# Shaping a nanobody against the molybdopterin synthase sulfur carrier subunit

A methionine on a loop marks the site considered here, between a glutamate and an alanine, with hydrophobic strand residues nearby. The target is the molybdopterin synthase sulfur carrier subunit from Pseudomonadota, and the binder is a 124-residue nanobody. Every structure and every effect on binding described here is computed, and none is measured.

Target sequence: MTSAAEPSTAAVTVLFFARLREELPQPRLHWPWSEAGTVNELRRDIAAQGNDWAALTEDLLVAVNQEMAGPEQTVKPGDEVAFFPPVTGG

Starting nanobody: QVQLVESGGGLVQAGGSLRLSCAASGRTFSTYMMGWFRQAPGKEREFVAAISRSGGSTYYADSVKGRFTISRDNAKNTVYLQMNSLKPEDTAVYYCAAMKYEIPLRGSYFDYYWGQGTQVTVSS

Computed backbone of the complex, before any changes:
């Protein structure tokens, strides 16, 4: 271990439901997140992994700490963020 | 299961006001997070406003902050969107959405629903 004993890694818990849970490699992430940012920044950061993660660029329903959220809402370290796909159809 | 029905849309001149309602049926309304979204022709659906289950916290898209107010009446199973100082760029179909989820010891439980939408047209 380094002399900087692993500092408590600030992170968000990310949850995926419905089609996202079925299509993504993991139903849950513990995602590094050291400073407050927006929902959109978080989505883009995760989507940057590529492949199936590009689903995060879709028109999704989002909750932050059990409250429905928009793309510019603040996400802080320690938050829980849940993603749902849009209604199927069309 | 929950059904959501929006109403209150229509044609209004710029600077005018409309009040949208979203009536929920079928389940206990107070257990759902609620929000409004809108979709203009040729554009992606965008977030407008959200309100916590109790009504104690509200959130707004920057484009509507100060002009729109979301509220809910859990006794009437209804969420409202008061839209003031309307602009032509507010023209869209407005959708009510409801969601909740739980993470029990085994698996996850979730619901989410959309209404059918109500048209708002703001003329110059």
């Amino acid at each position: 271990m380094t002399s900087a004993a692993e500092p408590s890694t600030a992170a968000v818990t990310v949850l995926f439901f419905a089609r996202l849970r079925e299509e993504l490699p993991q139903p849950r992430l513990h995602w590094p997140w050291s400073e407050a940012g927006t929902v959109n920044e978080l989505r883009r950061d995760i989507a940057a992994q590529g492949n199936d993660w590009a689903a995060l660029t879709e028109d999704l329903l989002v909750a932050v700490n059990q409250e429905m959220a928009g793309p510019e809402q603040t996400v802080k370290p320690g938050d829980e963020v849940a993603f749902f796909p849009p209604v199927t159809g069309g | 299961q929950v059904q959501l029905v929006e109403s209150g849309g229509g044609l209004v001149q710029a600077g005018g006001s409309l009040r949208l309602s979203c009536a929920a049926s079928g389940r206990t309304f107070s257990t759902y997070m609620m929000g409004w979204f809108r979709q203009a022709p040729g554009k992606e659906r965008e977030f407008v406003a959200a309100i916590s289950r109790s009504g104690g916290s509200t959130y707004y898209a920057d484009s509507v902050k100060g002009r729109f107010t979301i509220s809910r009446d859990n006794a009437k199973n209804t969420v409202y969107l008061q839209m003031n100082s309307l602009k032509p760029e507010d023209t869209a179909v407005y959708y009510c959405a409801a969601m909740k989820y739980e993470i029990p010891l085994r698996g996850s439980y979730f619901d989410y629903y959309w209404g059918q939408g109500t048209q708002v047209t703001v003329s110059s």

Residues are numbered sequentially along each chain, with no antibody numbering scheme. Substitutions are always in the nanobody, and each step is made on, and compared with, the best design so far.

## Y112L

What happens when leucine replaces Tyr112 in CDR3, the third binding loop? The nanobody is predicted to bind more tightly, and Y112L is carried forward.

The tyrosine lies against the target's Leu61 and Phe84. Leucine keeps Leu61 and meets Pro86 and Val87 in the target's C-terminal tail, while a few contacts shift elsewhere. A compact, branched side chain may fit this hydrophobic corner better than a ring with a polar tip.

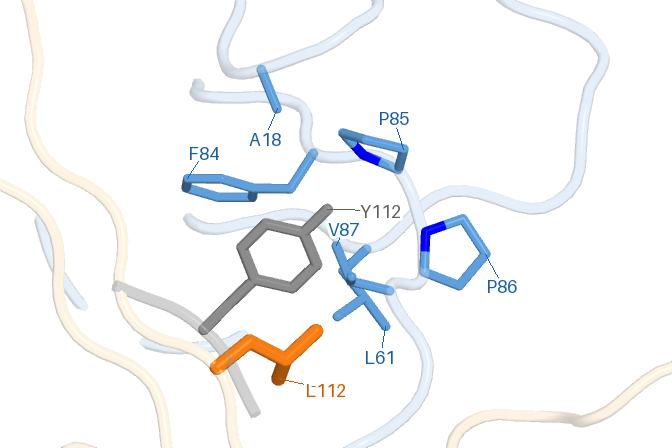
Y112L is shown near the target's Leu61, Phe84, Pro86 and Val87, with the old side chain gray, the new one orange and target residues blue. Dashes in these pictures mark polar contacts in a single prediction; some don't hold up in repeat predictions, and the text doesn't count them.

## S108A

Does Ser108 in CDR3 need its hydroxyl? Alanine leaves predicted binding about the same, and serine stays.

Both side chains rest against the target's Phe17 and Arg21. Serine can hydrogen-bond to the arginine, as it does in the starting design, but that ability seems to add little.

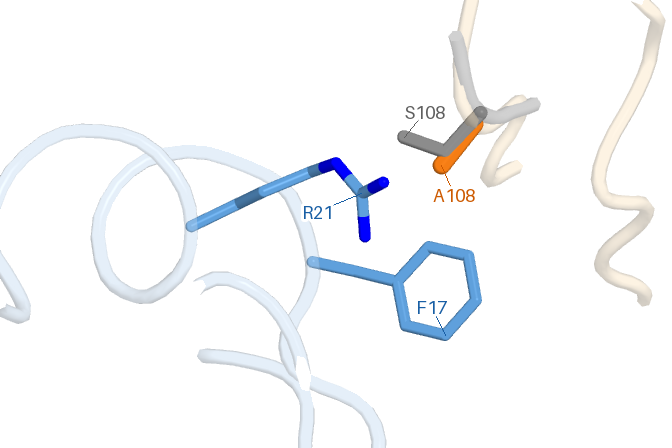
S108A is shown beside the target's Phe17 and Arg21.

## S52R+E102K+L112R

How do positive charges fare at position 52 in CDR2 and positions 102 and 112 in CDR3? By the model, this variant is far less likely to bind, and it is set aside.

Beforehand, Ser52 touches the target's Glu67, Glu102 only grazes its Phe17, and Leu112 sits against its Leu61, Pro86 and Val87. The variant has no reliable placement, so its contacts are unknown. A charge in the hydrophobic corner is a plausible cause, but the substitutions cannot be judged separately.

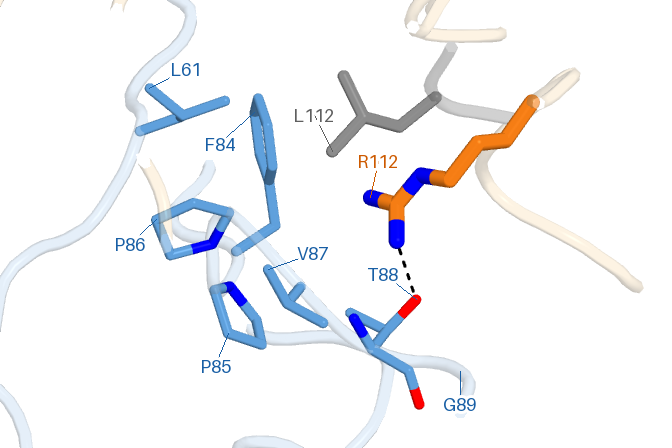
L112R is shown with the target's Leu61, Phe84 and Pro85 through Gly89.

## M33S+A50G+S57R

What comes of shrinking Met33 in CDR1 and Ala50 in CDR2 while placing arginine at CDR2 position 57? The combination is computed to be favorable, and all three substitutions are kept.

Met33 lies along the target's Gln66, Glu67 and Met68, whereas Ser33 touches Glu67 and hydrogen-bonds to the backbone of Met68. Gly50 gives up most of alanine's contact with Met68, and the nanobody's Ala97 now meets that methionine. Arg57 forms a salt bridge with Glu67, which serine hardly reached. Extra room and a complementary charge could both help the target's loop settle in, though no single substitution can claim the gain.

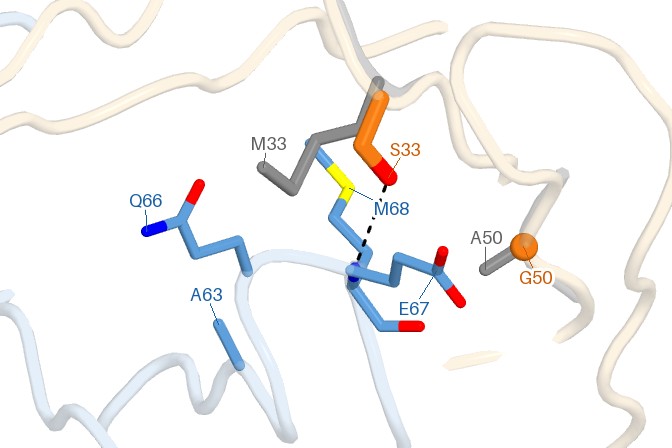
M33S+A50G is shown with the target's Ala63, Gln66, Glu67 and Met68.

## S33Y

What does an aromatic ring do at CDR1 position 33? The tyrosine variant is a much poorer predicted binder, so Ser33 remains.

Tyrosine rests on the target's Gln66 and Glu67 but lacks serine's hydrogen bond to the Met68 backbone. The nanobody's Ser52, Arg57 and Met99 also stop packing against Glu67. The rigid ring probably holds the loop away from its other partners.

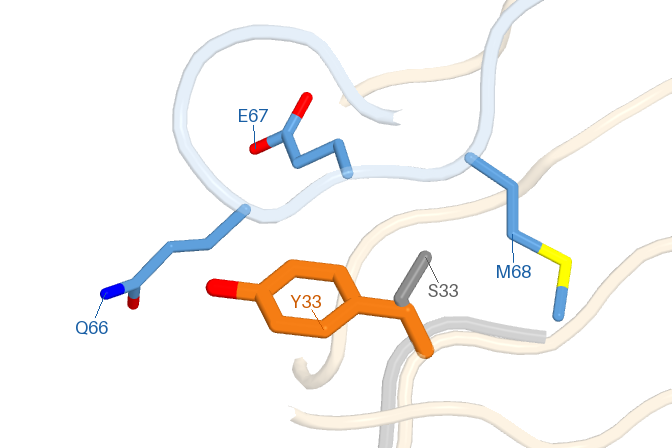
S33Y is shown next to the target's Gln66, Glu67 and Met68.

## Y101F

How much does the hydroxyl of Tyr101 in CDR3 matter? Without it, the nanobody is predicted to bind far more weakly, and the tyrosine is retained.

Tyr101 lies across the target's Leu15, Phe17, Gln66, Glu80, Ala82 and Phe84, hydrogen-bonding to Glu80. Phenylalanine cannot make that bond. It gains Ala63 but loses Leu15, Glu80 and Phe84, suggesting that the hydroxyl both satisfies the carboxylate and positions the ring.

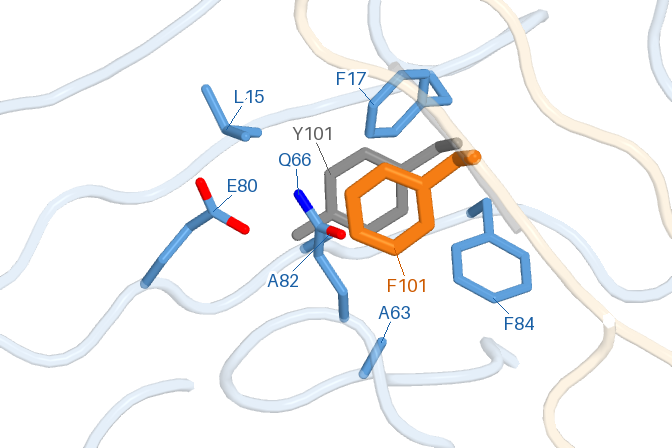
Y101F is shown among the target's Leu15, Phe17, Gln66, Glu80, Ala82 and Phe84.

## Y59I

What if isoleucine takes over from Tyr59 in CDR2? The computed effect is roughly neutral, and the substitution is not adopted.

Tyrosine hydrogen-bonds to the target's Glu67 and touches its Gln73. Isoleucine keeps only Gln73, and the nanobody's Arg57 loses its packing on Glu67. These particular contacts apparently contribute little.

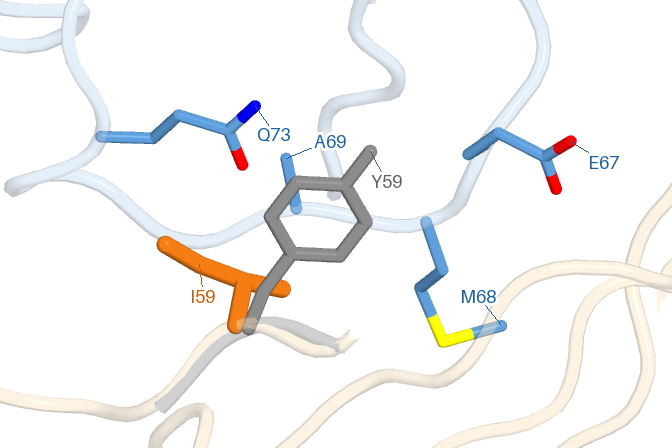
Y59I is shown near the target's Glu67 and Gln73.

## Y59H

And histidine at the same CDR2 position? The model makes this variant more likely to bind, so it becomes the best design so far.

His59 hydrogen-bonds to both Glu67 and Gln73 of the target, where tyrosine bonds only to Glu67. Farther away, the nanobody's Trp114 gains contact with the target's Pro86. Since isoleucine does as well as tyrosine, the advantage may lie in how the smaller polar ring links both partners.

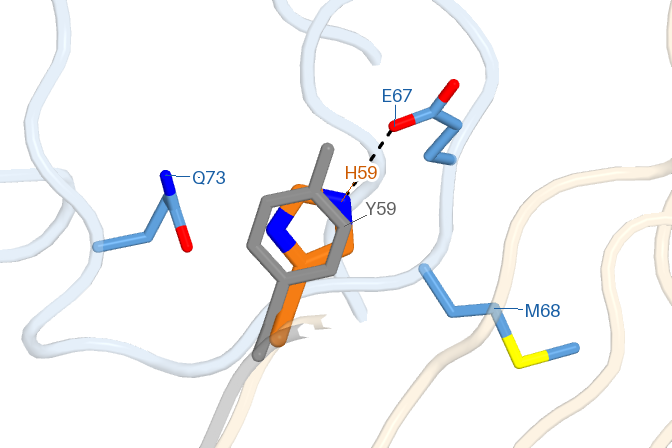
Y59H is shown with the target's Glu67, Met68 and Gln73.

## S33W+G35S+S52D

How does the nanobody respond to tryptophan and serine in CDR1 together with aspartate in CDR2? The set is computed to be strongly unfavorable and is dropped.

Trp33 spreads over the target's Ala63, Gln66 and Glu67, trading serine's bond to the Met68 backbone for one to the Gln66 backbone. The nanobody's Tyr101 loses its packing on the target's Leu15 and Glu80. Position 35 only brushes Met68 before and after, while Asp52 brings a negative charge close to Glu67. Crowding and repulsion are both plausible, but their shares are unknown.

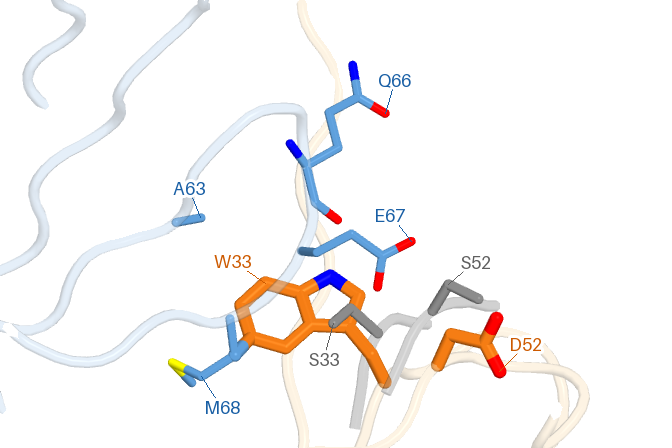
S33W+S52D is shown with the target's Ala63, Gln66, Glu67 and Met68.

## R57S+S108Y+L112D

What follows from restoring serine at CDR2 position 57, with tyrosine at 108 and aspartate at 112 in CDR3? Predicted binding is far weaker, and none of these is kept.

In the best design so far, Arg57 pairs with the target's Glu67, and Ser108 hydrogen-bonds to its Arg21. Leu112 contacts the target's Leu61, Phe84 and Pro86 and makes a backbone hydrogen bond with its Gly89. The model cannot place the variant with confidence. Losing a salt bridge, enlarging a small residue and putting a carboxylate among nonpolar groups could each contribute.

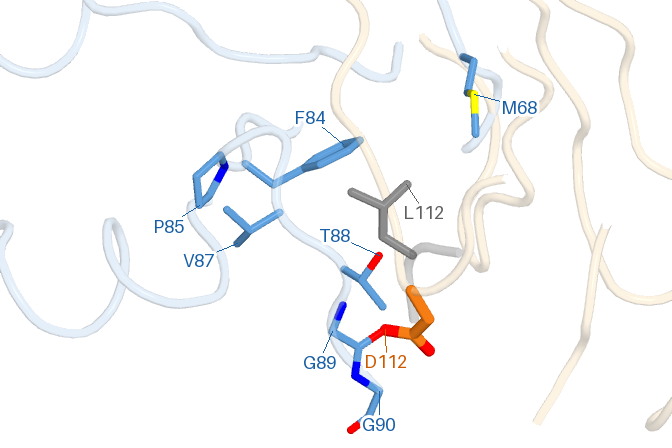
L112D, with the variant laid onto the earlier design's pose, is shown near the target's Phe84, Pro85 and Val87 through Gly90.

## L112S

How does a small, uncharged polar residue do at CDR3 position 112? Serine makes a much poorer predicted binder, and leucine stays.

Ser112 loses the target's Leu61, Phe84 and Pro86, along with the backbone bond to Gly89, and merely skims Thr88 and Gly90. The nanobody's Trp114 also leaves Pro86. This single substitution suggests that the corner needs hydrophobic bulk, a reading that also fits the earlier combinations containing arginine or aspartate here.

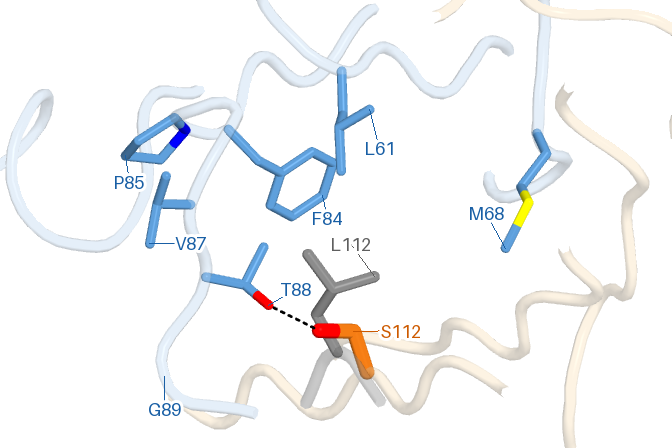
L112S is shown with the target's Leu61, Phe84, Pro85 and Val87 through Gly89.

## Y113K

What about lysine in place of the neighboring CDR3 residue, Tyr113? The nanobody is about as likely to bind as before, by the model, and Tyr113 is left in place.

Tyrosine has only glancing contact with the target's Thr88 and Gly90, and lysine finds no lasting partner. The nanobody's Leu112 and Trp114 lose contact with the target's Leu61 and Pro86, respectively, at no evident cost. Position 113 appears peripheral.

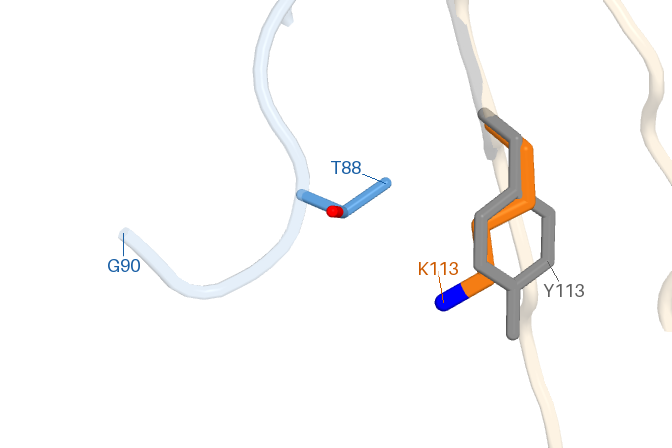
Y113K is shown near the target's Thr88 and Gly90.

## I103L

Does the branching of Ile103 in CDR3 matter? Leucine is predicted to bind about equally well, so the design is unchanged.

Either isomer covers the target's Leu15 and Phe17. This patch seems to accept both shapes of hydrophobic side chain.

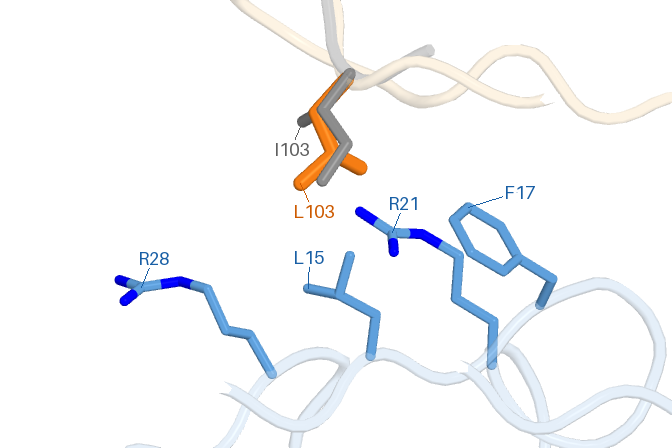
I103L is shown with the target's Leu15, Phe17, Arg21 and Arg28.

## R57Y

What is the effect of exchanging Arg57 in CDR2 for tyrosine? The change is computed to be unfavorable, and arginine is retained.

The salt bridge to the target's Glu67 disappears, and tyrosine makes only faint contact with its Gln73. The nanobody's His59 also loses its bond to Glu67. New hydrogen bonds to that glutamate from the nanobody's Ser33 and Arg53 backbone do not make up the difference, which supports a role for the positive charge.

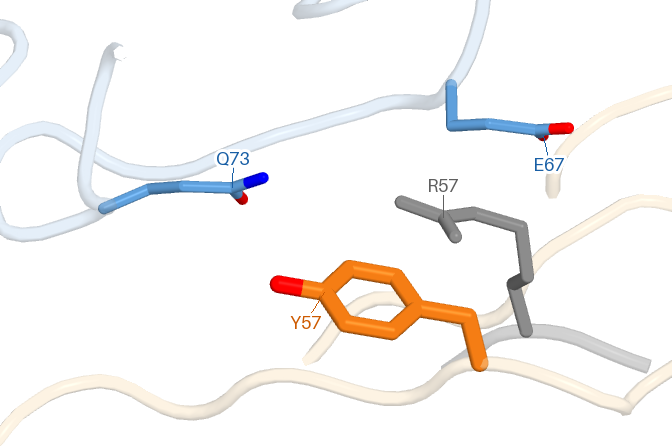
R57Y is shown beside the target's Glu67 and Gln73.

## D111T

What does removing the charge of Asp111 in CDR3 do? Predicted binding holds steady with threonine, which is not carried forward.

Both residues hardly meet the target's terminal Gly89 and Gly90, so there is probably little interaction to gain or lose.

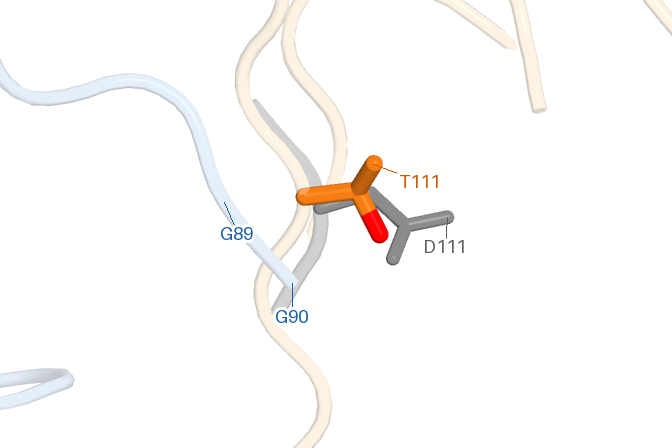
D111T is shown near the target's Gly89 and Gly90.

## S33K

How does a long, positively charged side chain fare at CDR1 position 33? The lysine variant is predicted to bind more weakly, and serine keeps its place.

Lysine forms no salt bridge with the target's nearby Glu67. It lies against Gln66 and bonds to that residue's backbone instead of the Met68 backbone. As in the tryptophan combination, the nanobody's Ala97 leaves Met68, and its Tyr101 stops packing on Leu15 and Glu80. A large residue here seems to disturb the surrounding fit.

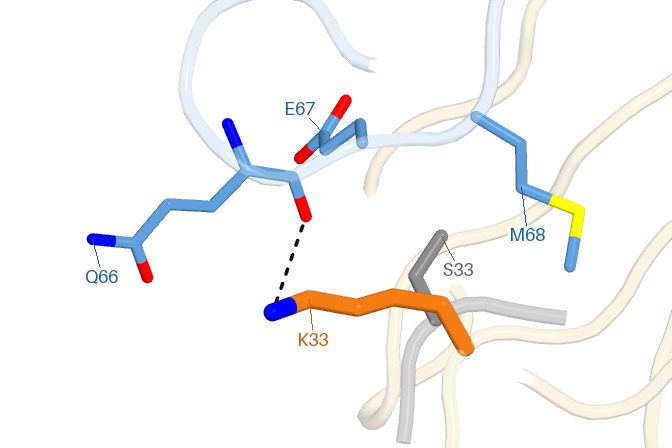
S33K is shown with the target's Gln66, Glu67 and Met68.

## S52N

What changes with asparagine at CDR2 position 52? It is neither a better nor a poorer predicted binder, and Ser52 remains.

Both neutral polar residues touch the target's Glu67, so a little extra size appears acceptable.

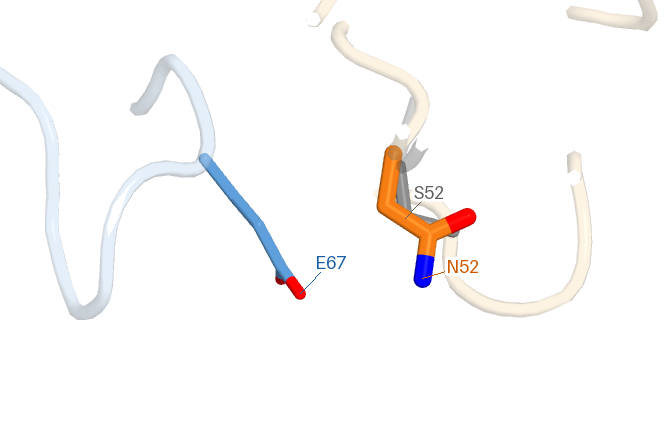
S52N is shown next to the target's Glu67.

## Y109S

Does the ring of Tyr109 in CDR3 contribute? Replacing it with serine makes little difference to predicted binding, and the tyrosine stays.

Tyr109 just grazes the target's Phe17, and serine has no consistent contact. Unlike Tyr101, this ring seems to lie outside the working interface.

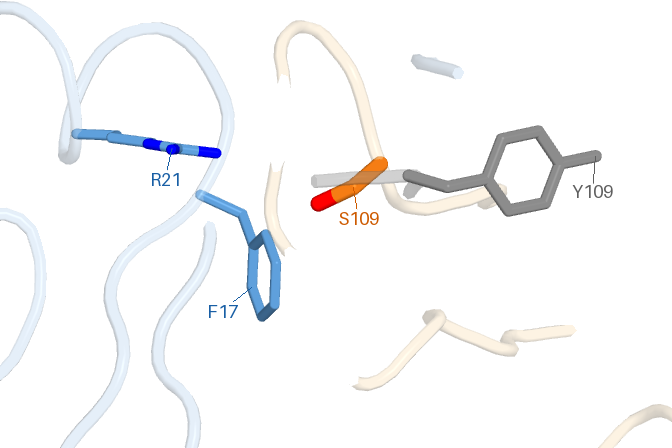
Y109S is shown near the target's Phe17 and Arg21.

## The resulting design

The best design overall carries M33S+A50G+S57R+Y59H+Y112L. It is predicted to bind far more tightly than the starting nanobody, and its interface is modelled with confidence.

Final nanobody: QVQLVESGGGLVQAGGSLRLSCAASGRTFSTYSMGWFRQAPGKEREFVAGISRSGGRTHYADSVKGRFTISRDNAKNTVYLQMNSLKPEDTAVYYCAAMKYEIPLRGSYFDLYWGQGTQVTVSS

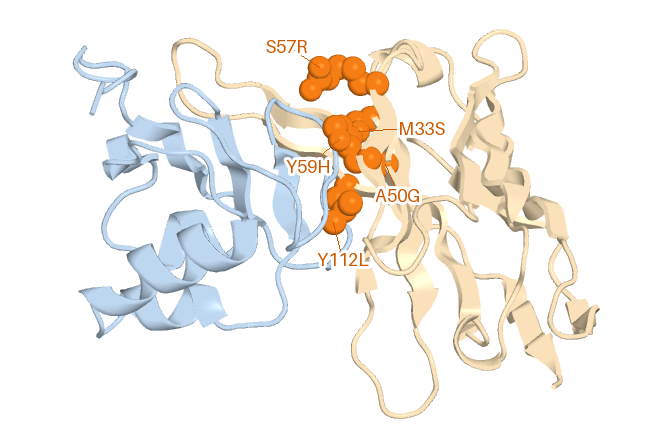
The whole final complex is shown with the target pale blue, the binder pale orange and the side chains that differ from the start as orange spheres.

## What this target wants from a binder

The predictions favor hydrophobic cover over the target's strands and the start of its tail. Nanobody position 101 needs tyrosine's hydroxyl as well as its ring, to pair with the target's Glu80. At position 112, leucine does best against the target's Leu61, Phe84 and Pro86. The nanobody's Phe37, Phe47, Met99, Phe110 and Trp114 complete this surface, although none was substituted.

Around the target's Glu67 and Met68, the predictions favor a close polar fit. The nanobody does best with a small serine at 33, arginine at 57 for the salt bridge, and histidine at 59 linking the target's Glu67 and Gln73. Glycine at 50 belongs to this arrangement but was never tested alone.

They disfavor tyrosine or lysine at nanobody position 33, phenylalanine at 101, tyrosine at 57 and serine at 112. Tryptophan at 33 and charges at 52 or 112 are also suspect, though seen only in combinations. Conservative changes at 52, 103 and 108, and the substitutions tried at the peripheral positions 109, 111 and 113, leave predicted binding much as it is.